# A nanobody against a LysR-type helix-turn-helix domain

The target is the helix-turn-helix (HTH) LysR-type domain-containing protein from Lactobacillus, possibly represented here by just one domain.

Target sequence: MNDPDIMLNYLETLLKESNFTRAAEHLYISQPYLTQLIKRVEKKLGTTIINRDKVPFTLTESGQIYYQYLEC

Starting nanobody: QVQLVESGGGSVQAGGSLRLSCAASGKTSSLYSMGWFRQAPGKEREGVAALLTSSGRTYYADSVKGRFTVSLDNAKNTVYLQMNSLKPEDTALYYCAAAKRIVIPFEHEDLWDYWGQGTQVTVSA

In silico complex, binder last:
Amino acid sequence: MNDPDIMLNYLETLLKESNFTRAAEHLYISQPYLTQLIKRVEKKLGTTIINRDKVPFTLTESGQIYYQYLEC
Amino acid sequence: QVQLVESGGGSVQAGGSLRLSCAASGKTSSLYSMGWFRQAPGKEREGVAALLTSSGRTYYADSVKGRFTVSLDNAKNTVYLQMNSLKPEDTALYYCAAAKRIVIPFEHEDLWDYWGQGTQVTVSA
């Protein structure tokens, strides 16, 4: 199981940068890895967690629930 | 349907302390983020500190880390900003803000739904 604090850092960085490539660079991981990680979470939840249709990115309603789960 | 009322502003000498309060009323159960912004004369409004209401996780601007503390009293629906080691550059109109979402990063003004009228903090040399 991934460390919840690591996942929180990934999400925070993604929201701050509002760009997958820049967020991945900041995190020292590949952009494909970050993208697939987000996709796996969304597939498991059956819904999106990031609103990407505008900058800045925001959490969806389900993304907020997931974020709060990670903080627990 | 949320109203925010700030209080606790005033004048203080450099090195002093002040505690700001922001009382929230209305549909406060819908608030997921609360925080503080400030605007000095002739400058853009900037984020100071914020917290997430569910977890209590806090965020600070680099300029105030170690000197300011944001906290929440859930029973009173009141967020506080404890300001220690005040400097003349902390002089500003301080605004309380609240949002119906988790706002990350907290500095994104456009993501905040409710704003107070502001309380003045003046720090003299």

The site spans target helix residues L8, E12, L15, K16, E61, Q64, Y67, Q68 and E71, and loop residues P56, T58 and L59. The nanobody initially meets it through its CDR2 and CDR3 loops. Numbering is sequential along each chain rather than by an antibody scheme.

All structures and binding effects described here are computed, not measured. Each round modifies the baseline, the best design so far.

## Round 1: S to G at position 55

The variant with S to G at position 55 looks like a better binder than the starting design in the prediction. In CDR2, S55 hydrogen-bonds to and packs against target E71, whereas G55 only grazes it. Neighboring S54 takes over the hydrogen bond, so glycine may let the loop settle more comfortably. The mutation joins the baseline.

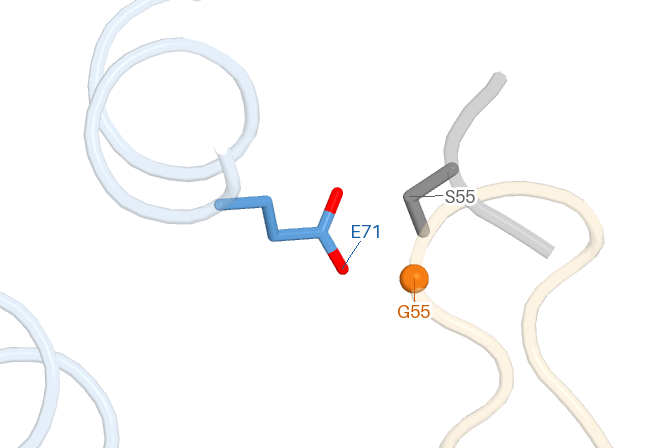
S to G at position 55 near target E71, with the old side chain gray, the new one orange and target residues blue. Only one of the repeated predictions is pictured each time, with dashes for its possible hydrogen bonds; the discussion ignores those that don't recur across predictions.

## Round 2: L to A at position 52

Here L to A at position 52 is examined, and predicted binding is greatly diminished. L52 in CDR2 rests against target Y67, while the alanine variant has no reliable modelled placement. A methyl group is probably too short to cover that aromatic ring. Leucine stays.

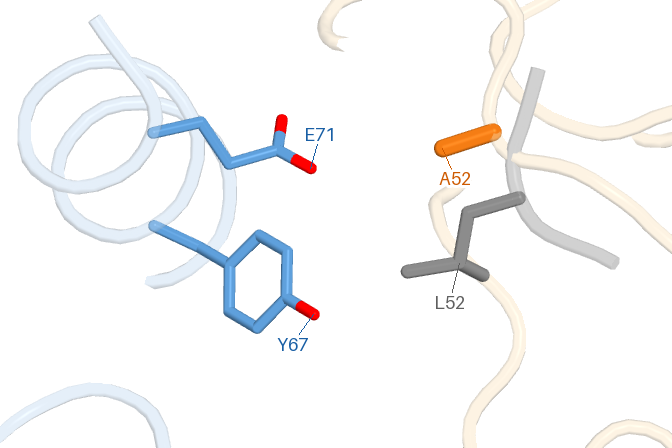
L to A at position 52, with target Y67 and E71.

## Round 3: R to Y at position 101

Introduced into CDR3, R to Y at position 101 is a major setback for predicted binding. R101 only brushes target T58 and Q64, whereas tyrosine packs against Q64. The closer contact does not explain the loss, though a broad, rigid ring may be hard to accommodate here. The baseline stands.

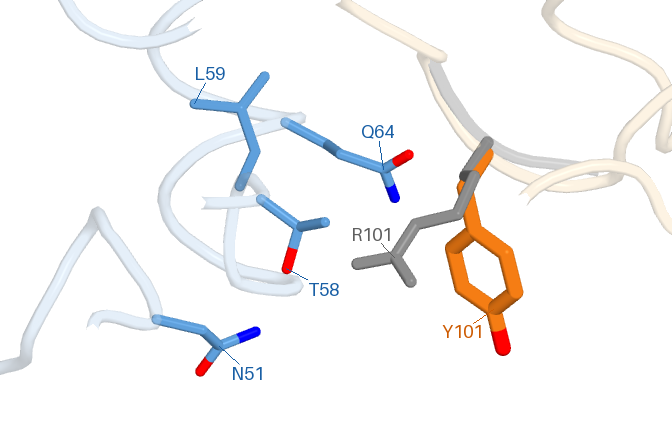
R to Y at position 101, with target N51, T58, L59 and Q64.

## Round 4: L to W at position 111

The variant with L to W at position 111 looks like a much worse binder in the model. Both side chains lie against target P56 and T58, but the binder's P105 loses its contact with P56. The larger indole may disturb how CDR3 sits on this target loop, and it is not kept.

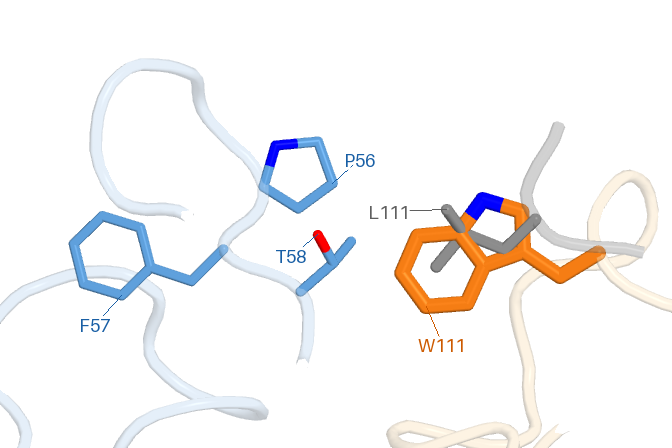
L to W at position 111, with target P56, F57 and T58.

## Round 5: L to E at position 111

With L to E at position 111, expected binding is sharply diminished. Leucine's packing on target P56 and T58 gives way to an uncertain binding arrangement. A carboxylate is costly to remove from water, and this patch offers no positive charge in return. Together with tryptophan, the result suggests a need for a moderately sized nonpolar residue, and L111 remains.

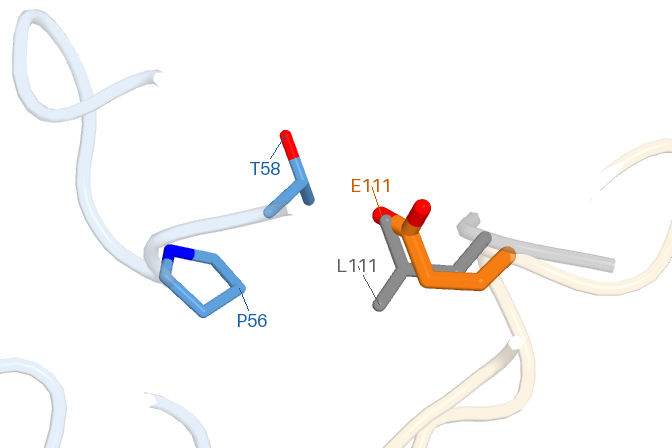
L to E at position 111, with target P56 and T58.

## Round 6: G to S at position 55 and R to Y at position 101

Introduced together, G to S at position 55 and R to Y at position 101 are a large setback for computed binding. The baseline's light contacts, G55 with target E71 and R101 with T58 and Q64, cannot be followed because the variant has no dependable placement. Each mutation is unfavorable alone, judging from rounds 1 and 3, and neither is adopted.

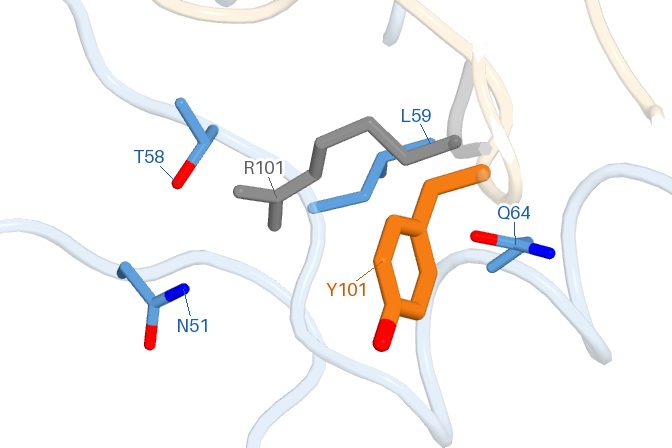
R to Y at position 101, with target N51, T58, L59 and Q64.

## Round 7: S to N at position 54

The variant with S to N at position 54 is predicted to bind far worse than the baseline. Serine donates a hydrogen bond to target E71, while asparagine merely skims Q68 and E71. An amide can also donate, but its longer reach probably misses the geometry that suits the hydroxyl. Serine is retained.

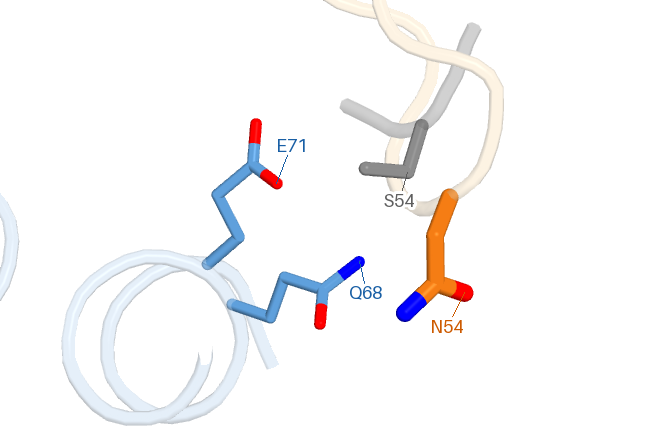
S to N at position 54, with target Q68 and E71.

## Round 8: R to Q at position 101 and P to G at position 105

Here R to Q at position 101 and P to G at position 105 are examined, and modelled binding is diminished. Glutamine, like arginine, stays in marginal contact with target T58 and Q64. Glycine gives up proline's packing on target L15 and P56, and the binder's Y59 no longer packs on E12 or K16. This round cannot divide the cost between the mutations, and both are dropped.

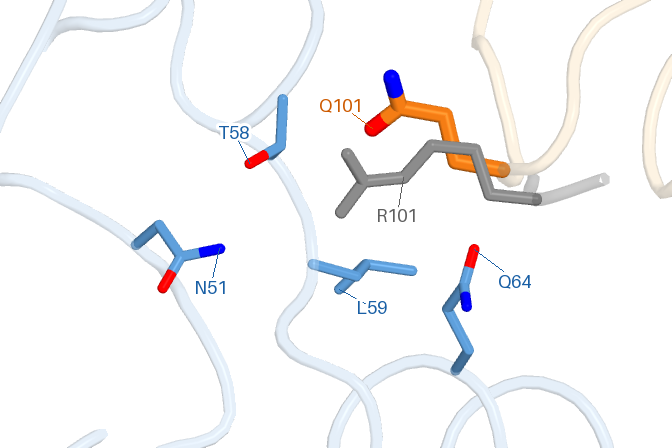
R to Q at position 101, with target N51, T58, L59 and Q64.

## Round 9: Y to R at position 32 and R to L at position 101

Introduced together, Y to R at position 32 and R to L at position 101 improve predicted binding. In CDR1, Y32 packs on target Q64 and Q68. Arginine keeps the Q64 contact and forms a salt bridge with target E61. L101 remains peripheral, brushing target L59 as well as T58 and Q64. The charge pair is a plausible source of the gain, but neither mutation is isolated. Both enter the baseline.

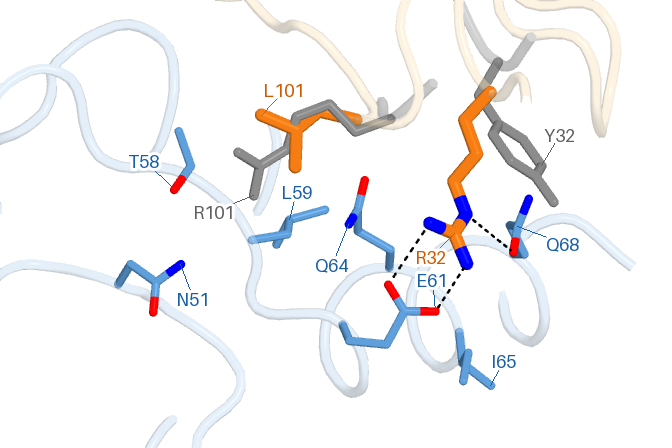
Y to R at position 32 and R to L at position 101, with target T58, L59, E61, Q64 and Q68.

## Round 10: R to S at position 32

The variant with R to S at position 32 looks like a much weaker binder by computation. Serine hydrogen-bonds to target Q64, but loses arginine's packing there and its salt bridge with E61. A long, positive side chain appears to matter because it can lie along Q64 and still reach the acid. R32 stays.

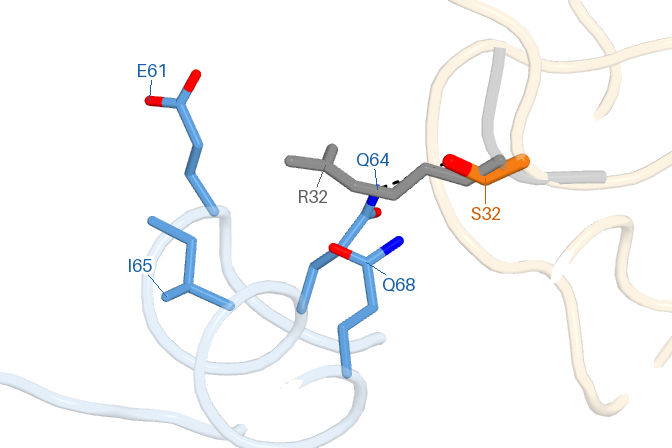
R to S at position 32, with target E61, Q64, I65 and Q68.

## Round 11: L to Y at position 52 and I to L at position 102

With L to Y at position 52 and I to L at position 102, expected binding falls steeply. In the baseline, both residues pack on target Y67, and I102 also lies against L59 and Q64, with a backbone hydrogen bond to Q64. The variant cannot be placed with confidence. Added bulk or altered branching could spoil the fit, but the effects are inseparable, and both mutations are discarded.

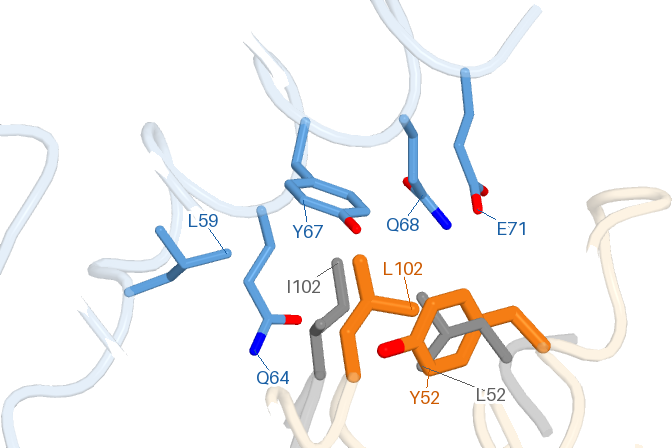
L to Y at position 52 and I to L at position 102, with target L59, Q64, Y67, Q68 and E71.

## Round 12: I to H at position 104

Introduced into CDR3, I to H at position 104 is a severe setback for modelled binding. Isoleucine packs on target E12, L15, K16 and Y67, whereas histidine keeps only E12 and K16. The polar ring seems poorly suited to the hydrophobic surface of L15 and Y67. A new hydrogen bond from the binder's H108 to the K16 backbone does not compensate, so I104 remains.

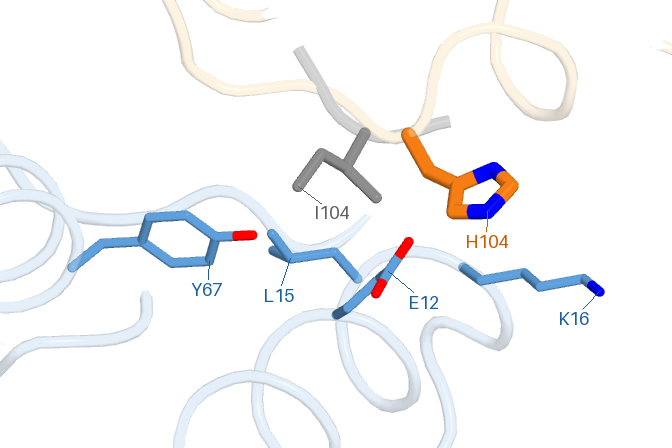
I to H at position 104, with target E12, L15, K16 and Y67.

## Round 13: P to G at position 105

The variant with P to G at position 105 looks like neither a better nor a worse binder in the prediction. Proline now packs on target K16, while glycine makes no lasting contact. Proline's partners shift between designs, suggesting that it is not an anchor. This hints that glutamine contributes to the loss in round 8, although the baselines differ. P105 stays.

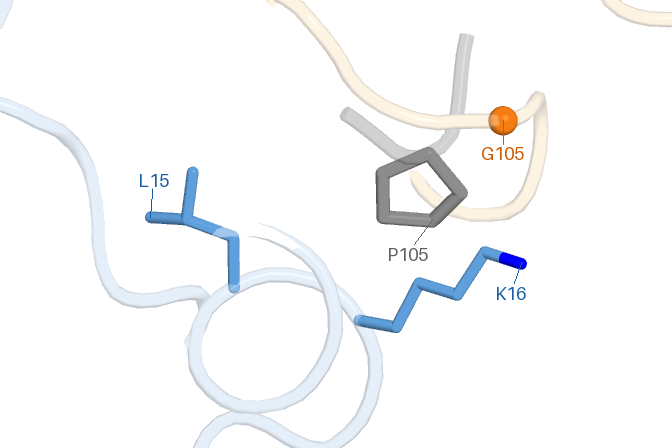
P to G at position 105, with target L15 and K16.

## Round 14: I to R at position 102

Here I to R at position 102 is examined, and computed binding is greatly diminished. Isoleucine sits against target L59, Q64 and Y67, but the arginine variant finds no convincing placement. A long, charged side chain probably cannot substitute for compact hydrocarbon in this largely uncharged patch. The baseline keeps I102.

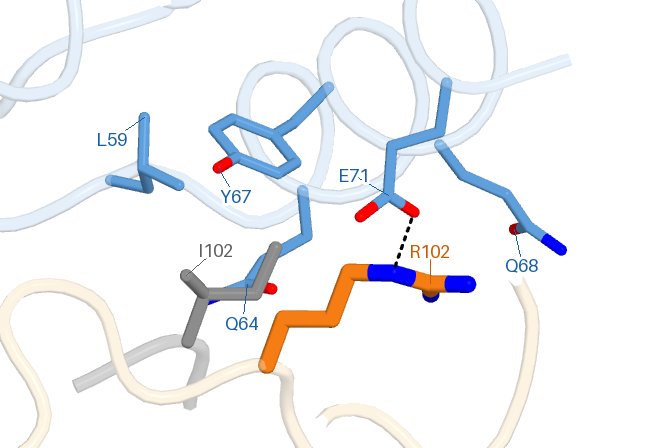
I to R at position 102, with target L59, Q64, Y67, Q68 and E71.

## Round 15: H to P at position 108

Introduced into CDR3, H to P at position 108 is a large setback for predicted binding. Both residues pack on target P56, yet the binder's R32 loses its salt bridge with E61 and its contact with Q64. Proline's constrained backbone may reshape the loop and shift the whole nanobody. The mutation is not carried forward.

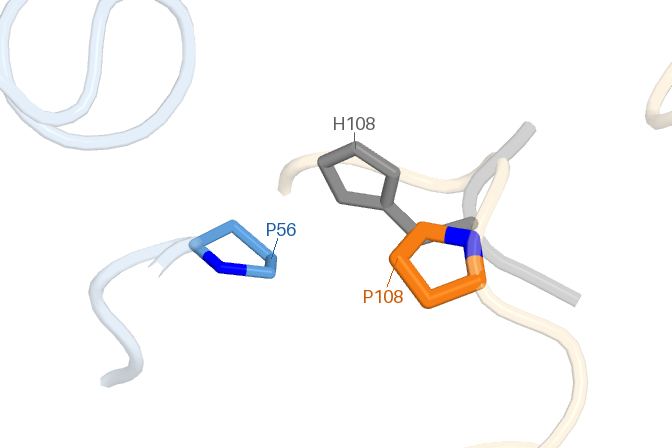
H to P at position 108, with target P56.

## Round 16: H to Y at position 108

The variant with H to Y at position 108 is expected to bind better than the baseline. Tyrosine keeps histidine's contact with target P56, and the binder's P105 and L111 now join it, although L111 leaves T58. Aromatic faces pair well with proline rings, and tyrosine's broader face may do so more effectively. The mutation is kept.

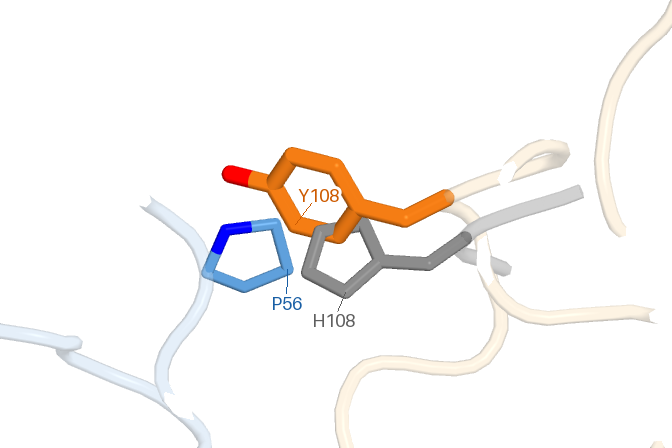
H to Y at position 108, with target P56.

## The final design

The best design comes from round 16 and carries Y to R at position 32, S to G at position 55, R to L at position 101 and H to Y at position 108. It is predicted to bind far better than the start, with a confidently modelled interface.

Final nanobody: QVQLVESGGGSVQAGGSLRLSCAASGKTSSLRSMGWFRQAPGKEREGVAALLTSGGRTYYADSVKGRFTVSLDNAKNTVYLQMNSLKPEDTALYYCAAAKLIVIPFEYEDLWDYWGQGTQVTVSA

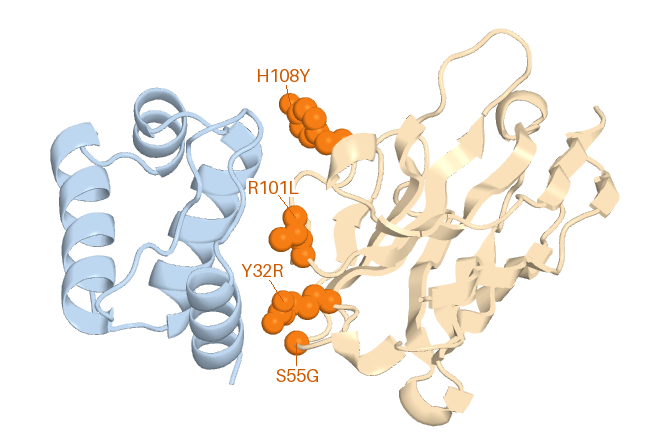
The whole final complex, with the target pale blue, the nanobody pale orange and side chains that differ from the start as orange spheres.

## What this target wants

The predictions favor an aliphatic center, with binder L52, I102 and I104 around target Y67, extending to L15, L59 and Q64. At target P56, they favor tyrosine at position 108 beside leucine at 111.

Around this center, the preferred design pairs target acids with polar partners: R32 with E61, and a short S54 hydroxyl, next to G55, with E71. Binder R57 and Y59 engage E12, although neither is tested by mutation. Position 101 accommodates leucine, while 105 appears more forgiving.

The predictions argue against shortening 32 or 52, lengthening 54, placing charged or polar side chains at 102, 104 or 111, and using tyrosine at 101, proline at 108 or tryptophan at 111.